The target is the bacterial addiction module toxin RelE.

Target sequence: MNIIGLVVINLFIEQHPDVRSSLNVWIKATSKARWKNIIEIRQIYSHADAVGTCTVFNIKGNHYRLITKINYRTQTVSIEKVLTHAEYDKAKWKKGCDR

Starting nanobody, numbered sequentially along the chain: EVQLVESGGGLVKPGGSLRLSCAASGFTIRNSDTAWFRQAPGKEREFVSAIDRLGNTYYVDSVKGRFTISRDNAKNSLYLQMNSLRAEDTAVYYCAAYPLTEDFDITDRYWGQGTLVTVSS

Structure prediction before any mutation:
Amino acid sequence: MNIIGLVVINLFIEQHPDVRSSLNVWIKATSKARWKNIIEIRQIYSHADAVGTCTVFNIKGNHYRLITKINYRTQTVSIEKVLTHAEYDKAKWKKGCDR
Amino acid sequence: EVQLVESGGGLVKPGGSLRLSCAASGFTIRNSDTAWFRQAPGKEREFVSAIDRLGNTYYVDSVKGRFTISRDNAKNSLYLQMNSLRAEDTAVYYCAAYPLTEDFDITDRYWGQGTLVTVSS
């Protein structure tokens, strides 16, 4: 799939160096993938969750969340946010997932 | 060989404006994510602004509404228009490019040598 907004990931890694290898694994897997739906995603990322228009991935166990928007027709994954577990629990990110 | 060359730094009064340029060679700027960073004396390098290959723009909160990132694909160049400059904007400004996939680590990026911006009365 085509990944858009990789700069968001790079900025997060600068603040959280410990997430680097887990996000790199996700990027390589996603770049090669041809996922058609959330069921196919969950075969690799079993805790992936559809929340409104967003798809949420667990990164480095429960430590981080990757908020994306996926267009399955165009095979495009847009990076919306990367969050710590604490930021994710505050649910401020859900506003961008309403449309 | 990838090269990034910044220019346009200088001394400017508070409230003034400055336009930084970054000439890219060895890759096509349209096909890359590109960014500006800055480093003030005695501080860590910090993110300022980025533009992705779709044209989406990103800014640190302290510069929103004052700085504008842009690119000129014909000149293979990245720009930072800086308005309403403040003393805290004094730093060396760096251009950065992010290689897209292939054999590079995602955290690998190319840096320019920097251009000094001094905001002083």

All structures and changes in binding described here are computed predictions, not measurements.

## Step 1

In the binder's CDR1, D33 hydrogen-bonds to the backbone of target V7. What does D33E do?

Result: Predicted binding is improved, and this becomes the current lead. E33 hydrogen-bonds to the backbone of target G5, L6 and V7. Its extra carbon probably brings the carboxylate closer to the start of a helix, where backbone NH groups lack partners.

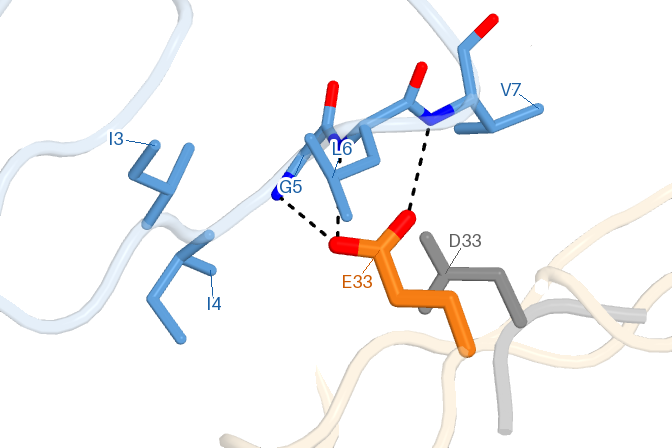
D33E, with the old side chain gray, the new one orange and target residues I3 to V7 blue. Dashes in these pictures mark polar contacts in a single prediction; the description keeps to bonds found in a majority of the models.

## Step 2

Binder N56, in CDR2, only grazes target I4. How does N56E fare?

Result: It ranks lower and is dropped. E56 finds no lasting contact, and a charge may be poorly suited beside the hydrophobic target I4.

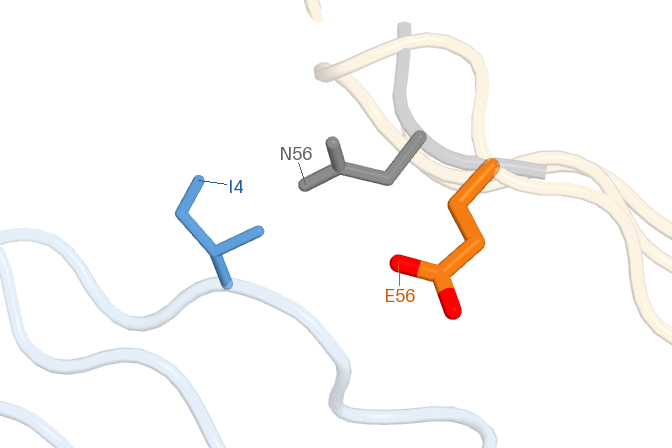
N56E beside target I4.

## Step 3

Binder R109, in CDR3, hydrogen-bonds to target N10 and forms a salt bridge with target E14, while binder N56 skims target I4. What follows from N56E+R109M?

Result: Predicted binding is essentially unchanged, so the current lead stays. M109 only brushes target N10, while binder E102 gains contact with target S31 and K32. Since N56E alone ranks lower, R109M may be compensating.

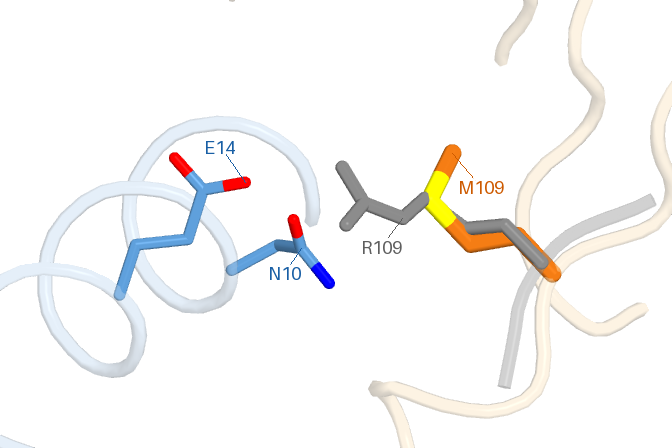
R109M with target N10 and E14.

## Step 4

Binder E33 hydrogen-bonds to the target backbone from G5 to V7. What happens with E33L?

Result: Predicted binding is far weaker, and the mutation is discarded. No reliable complex emerges, plausibly because the leucine side chain cannot accept hydrogen bonds.

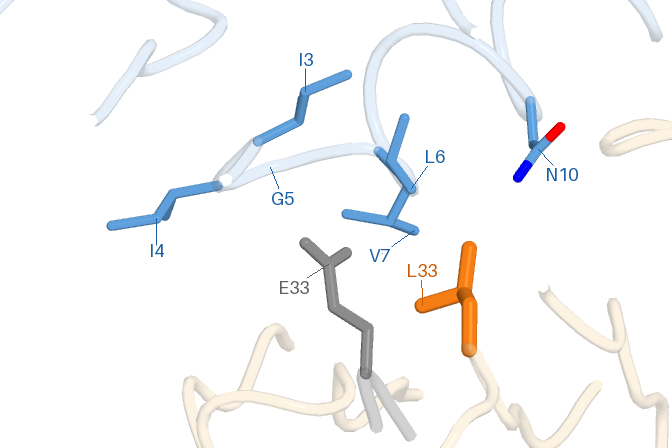
E33L with target I3 to V7 and N10.

## Step 5

In CDR3, binder Y98 rests on target V7 and N10, binder I106 on target L6, I9, N10 and I27, and binder R109 engages target N10 and E14. How does Y98A+I106L+R109G compare?

Result: It ranks far lower and is set aside, with no dependable placement on the target. Removing two large side chains and reshaping another probably strips away packing, though no single mutation can be blamed.

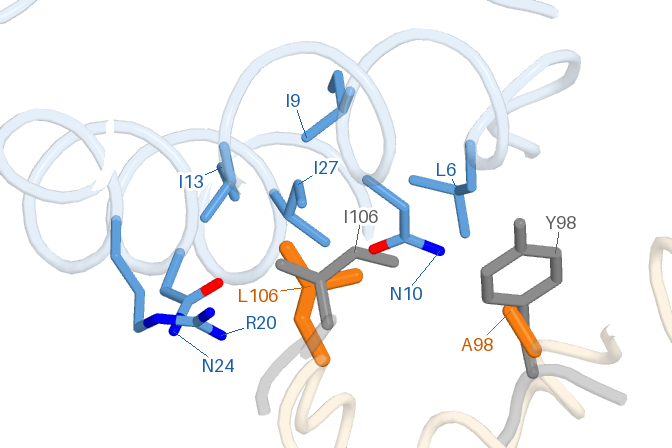
I106L and Y98A among target residues including L6, I9, N10 and I27.

## Step 6

Binder Y58, in CDR2, lies against target V7 and V8. What is the effect of Y58A?

Result: The variant is expected to be a much weaker binder, so Y58 stays. Its binding mode is uncertain, but alanine is likely too small to cover these valines.

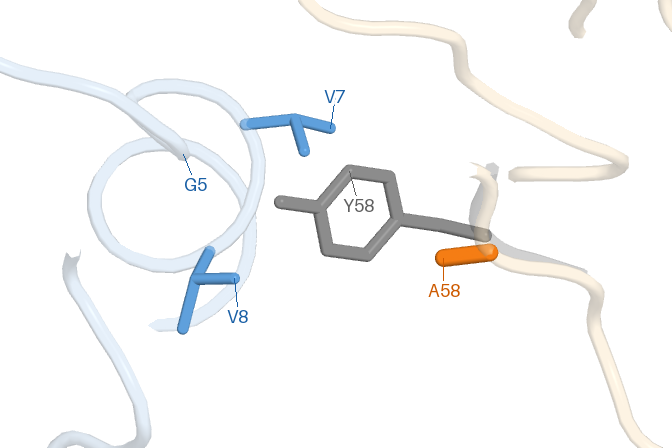
Y58A overlaid on the earlier pose, with target G5, V7 and V8.

## Step 7

Binder L54, in CDR2, touches target I4. Binder Y98 contacts target V7 and N10, and binder R109 pairs with target N10 and E14. What does L54N+Y98L+R109M bring?

Result: It is predicted to bind better and becomes the current lead. The binder shifts, setting L98 against target L6, V7 and N10, and M109 against target V7, N10 and L11. Binder N54 just reaches target N2. Target V7 gains binder E33, A35 and F37 as packing partners while losing binder A50 and Y58. A snugger hydrophobic enclosure may outweigh the lost salt bridge, although the mutations' contributions cannot be separated.

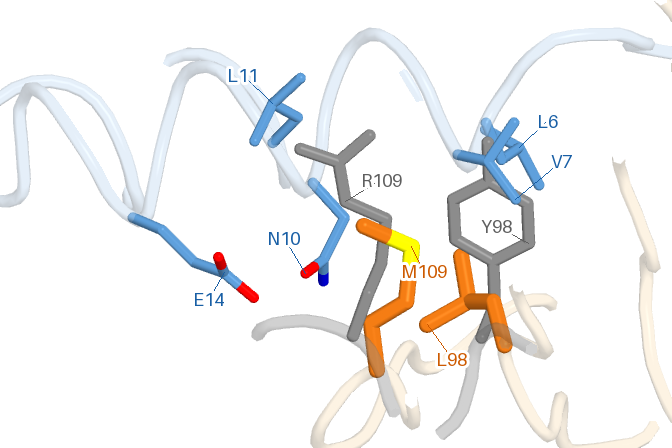
R109M and Y98L with target L6, V7, N10, L11 and E14, the old binder overlaid on the new pose.

## Step 8

Binder A35, in CDR1, now sits against target V7, and binder T57, in CDR2, lightly touches target I4. Where does A35T+T57S rank?

Result: It ranks much lower, and neither mutation is kept. T35 still meets target V7, but binder L98 no longer does, and binder Y58 loses target S78 and E80. Binder S57 has no stable contact. The branched threonine may crowd the pocket, though T57S could also contribute.

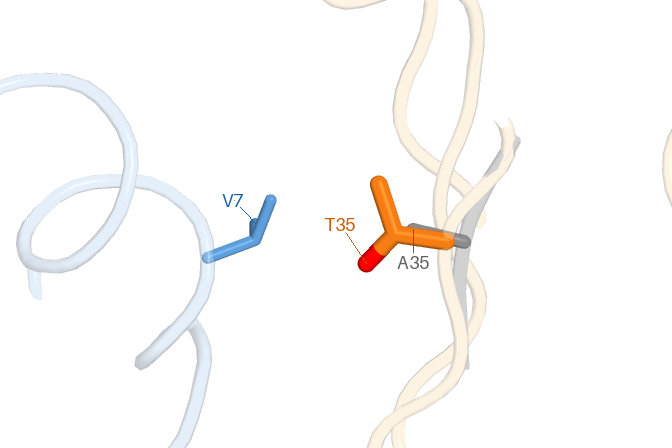
A35T with target V7, the old binder overlaid on the new pose.

## Step 9

Binder N54 makes marginal contact with target N2, and binder L98 covers target L6, V7 and N10. What comes of N54P+L98V?

Result: Predicted binding is sharply reduced, and the current lead stands. With no trustworthy structure, the cause is open: valine may reach too little of the helix, or proline may distort CDR2.

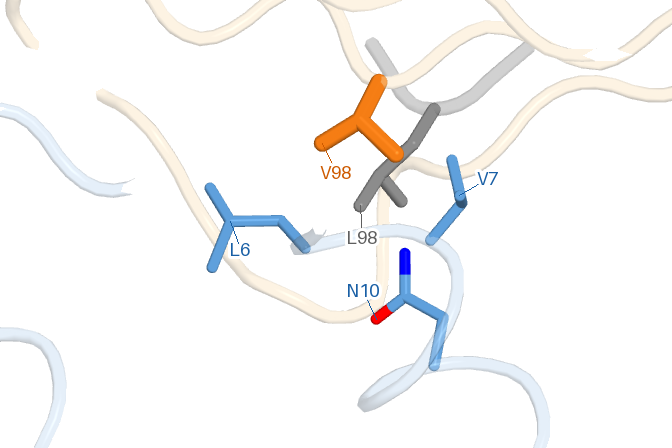
L98V with target L6, V7 and N10.

## Step 10

Binder E33 holds the backbone of target G5 to V7, binder M109 lies along target V7, N10 and L11, and binder D108, in CDR3, has no regular partner. How does E33D+D108Y+M109R do?

Result: It is predicted to bind far worse and is rejected. No convincing arrangement is found. Reversing two mutations from earlier gains is a likely cause, while the role of D108Y is unknown.

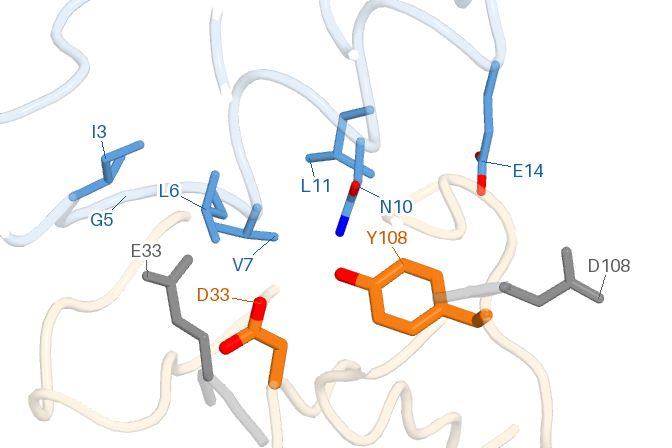
E33D and D108Y with target residues including G5, L6, V7, N10 and E14.

## Step 11

In the current lead, binder Y58 contacts target I4 and S78 and hydrogen-bonds to target E80. What does Y58R change?

Result: Predicted binding is stronger, and R58 is carried forward. It retains contact with target I4, forms a salt bridge with target E80, and hydrogen-bonds to target S78 and the I79 backbone. Binder D61 also gains a salt bridge with target R99. Arginine's long stem and positive tip seem to suit this strand and its acidic side chain.

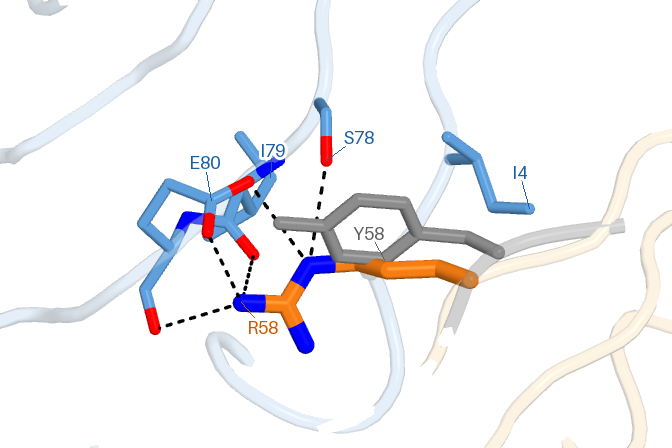
Y58R with target I4, S78, I79 and E80.

## Step 12

Binder E33 grips the target backbone from G5 to V7. Binder D52, in CDR2, hydrogen-bonds to target N2 and touches target I4, while binder F104, in CDR3, meets target L6 and S31. What is predicted for E33D+D52N+F104L?

Result: It ranks far below the current lead and is dropped. D33 touches target L6 but lacks the backbone hydrogen bonds, L104 scarcely reaches target S31, and N52 adds a bond to the backbone of target I3. The smaller side chains at 33 and 104 probably account for the loss.

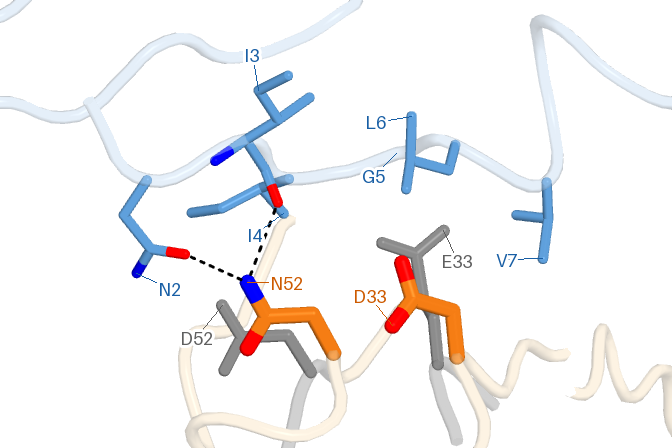
E33D and D52N with target N2 to V7.

## Step 13

Binder E33 bonds to target G5 to V7, and binder R58 engages target I4 and S78 to E80. What does E33D+R58Y do?

Result: Predicted binding is greatly reduced, so both residues stay. The complex cannot be modelled with confidence. Presumably the pair weakens the hold on the helix while removing the salt bridge to target E80.

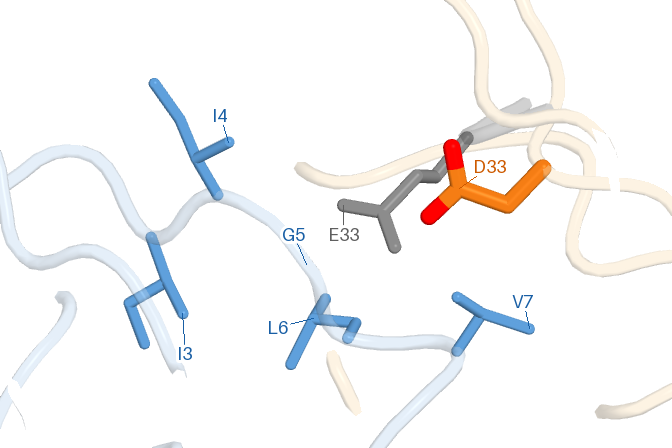
E33D with target I3 to V7.

## Step 14

Binder E33 and R58 have those same contacts, and binder D52 meets target N2 and I4. How does E33D+D52N+R58Y compare with the current lead?

Result: A much weaker binder is expected, and the variant is discarded. Its position on the target is unresolved. D52N apparently cannot make up for the other two mutations.

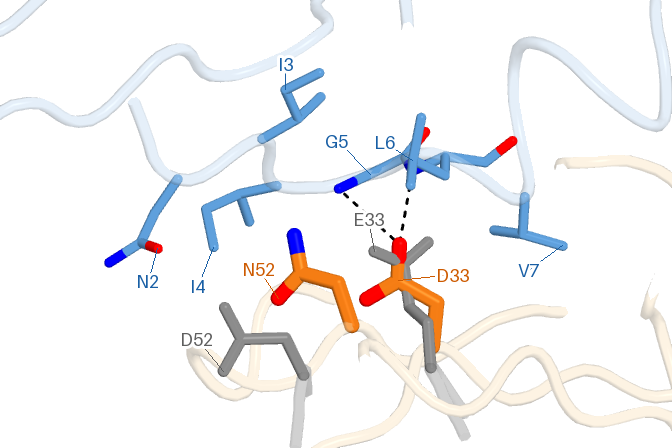
E33D and D52N beside target N2 to V7.

## Step 15

Binder L98 contacts target L6, V7 and N10, and binder D105, in CDR3, forms a salt bridge with target K28. What happens with L98Y+D105G?

Result: The pair ranks far lower and is not adopted. Y98 misses target V7, G105 loses the salt bridge, and binder L100 and I106 release target L6 and I27, respectively. The bulky ring, the flexible glycine or both may unsettle CDR3.

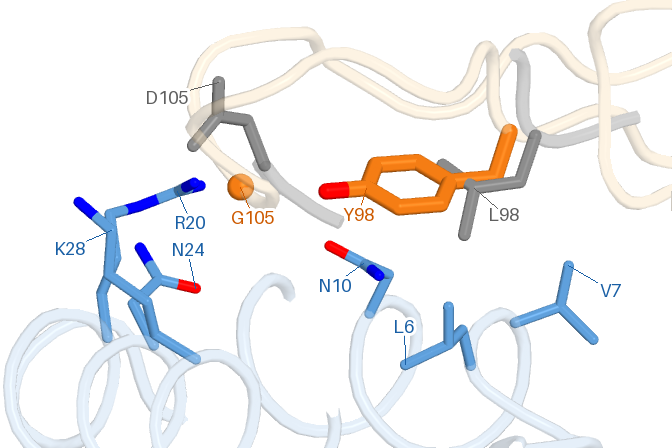
L98Y and D105G with target L6, V7, N10, R20, N24 and K28.

## Step 16

Binder E33 both nestles against target G5 to V7 and hydrogen-bonds to their backbone. How does E33I fare?

Result: It is predicted to bind much worse, and E33 is retained. As with leucine, no credible complex appears, suggesting that hydrophobic bulk cannot replace the carboxylate.

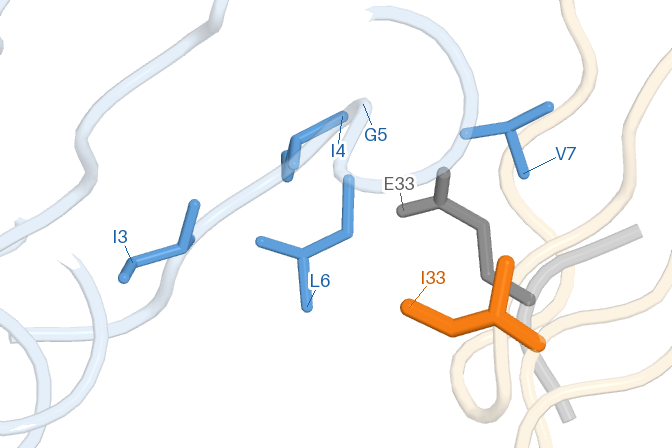
E33I with target I3 to V7.

## Step 17

Binder D52 hydrogen-bonds to target N2 and leans on target I4, while binder N56 only brushes both. What is the effect of D52N+N56I?

Result: Predicted binding is improved, making this the current lead. N52 hydrogen-bonds to the backbone of target I3, and both new residues press against target I4, although binder F104 loses target L6. An amide can donate a hydrogen bond where a carboxylate cannot, and isoleucine suits a nonpolar neighbour, so either mutation or both may help.

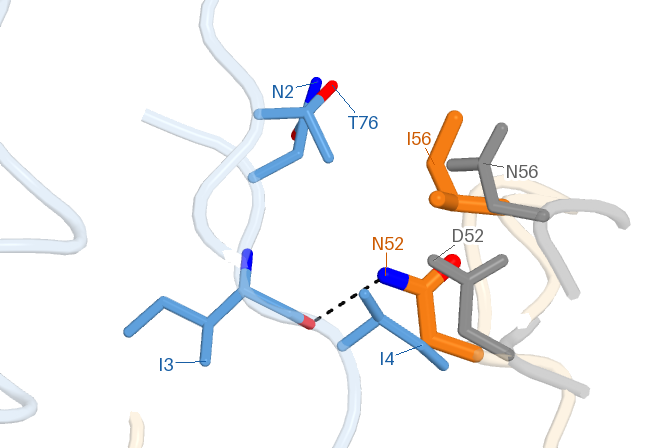
D52N and N56I with target N2, I3, I4 and T76.

## What the predictions favor

The best design overall carries D33E+D52N+L54N+N56I+Y58R+Y98L+R109M and ranks far higher than the start, with a confidently predicted interface.

Final sequence: EVQLVESGGGLVKPGGSLRLSCAASGFTIRNSETAWFRQAPGKEREFVSAINRNGITRYVDSVKGRFTISRDNAKNSLYLQMNSLRAEDTAVYYCAALPLTEDFDITDMYWGQGTLVTVSS

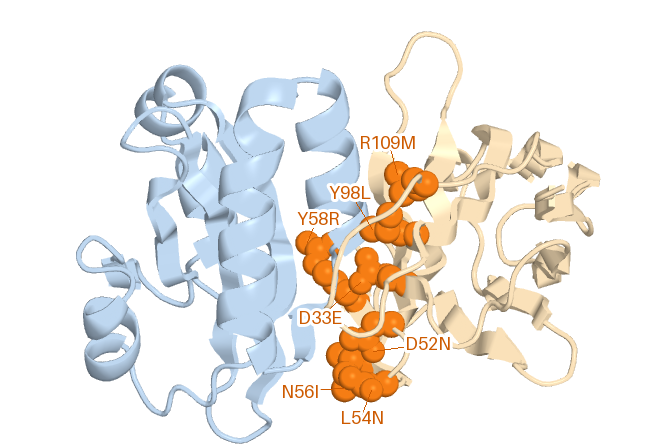
The final complex, with the target pale blue, the binder pale orange and side chains that differ from the start as orange spheres.

The predictions most clearly favor glutamate at binder position 33, long enough to bond to the backbone where the target helix begins at L6 and V7. They also favor a close hydrophobic fit around target V7 and L11, supplied by a small A35, aliphatic L98 and M109, and the binder's framework aromatics F37, F47 and W111.

In CDR2, arginine is preferred at 58, facing target S78 to E80, as is the combination of an amide at 52 and a nonpolar residue at 56 beside target I3 and I4. Acidic binder residues complete the modelled interface: D61 with target R99, D103 with target K28 and K32, and D105 with target K28.

The predictions argue against aspartate, leucine or isoleucine at binder position 33, glutamate at 56 and alanine at 58. A35T, L98V, a return to Y98, F104L and D105G also warrant caution, though each ranks lower only in combination with other mutations and is never tested alone.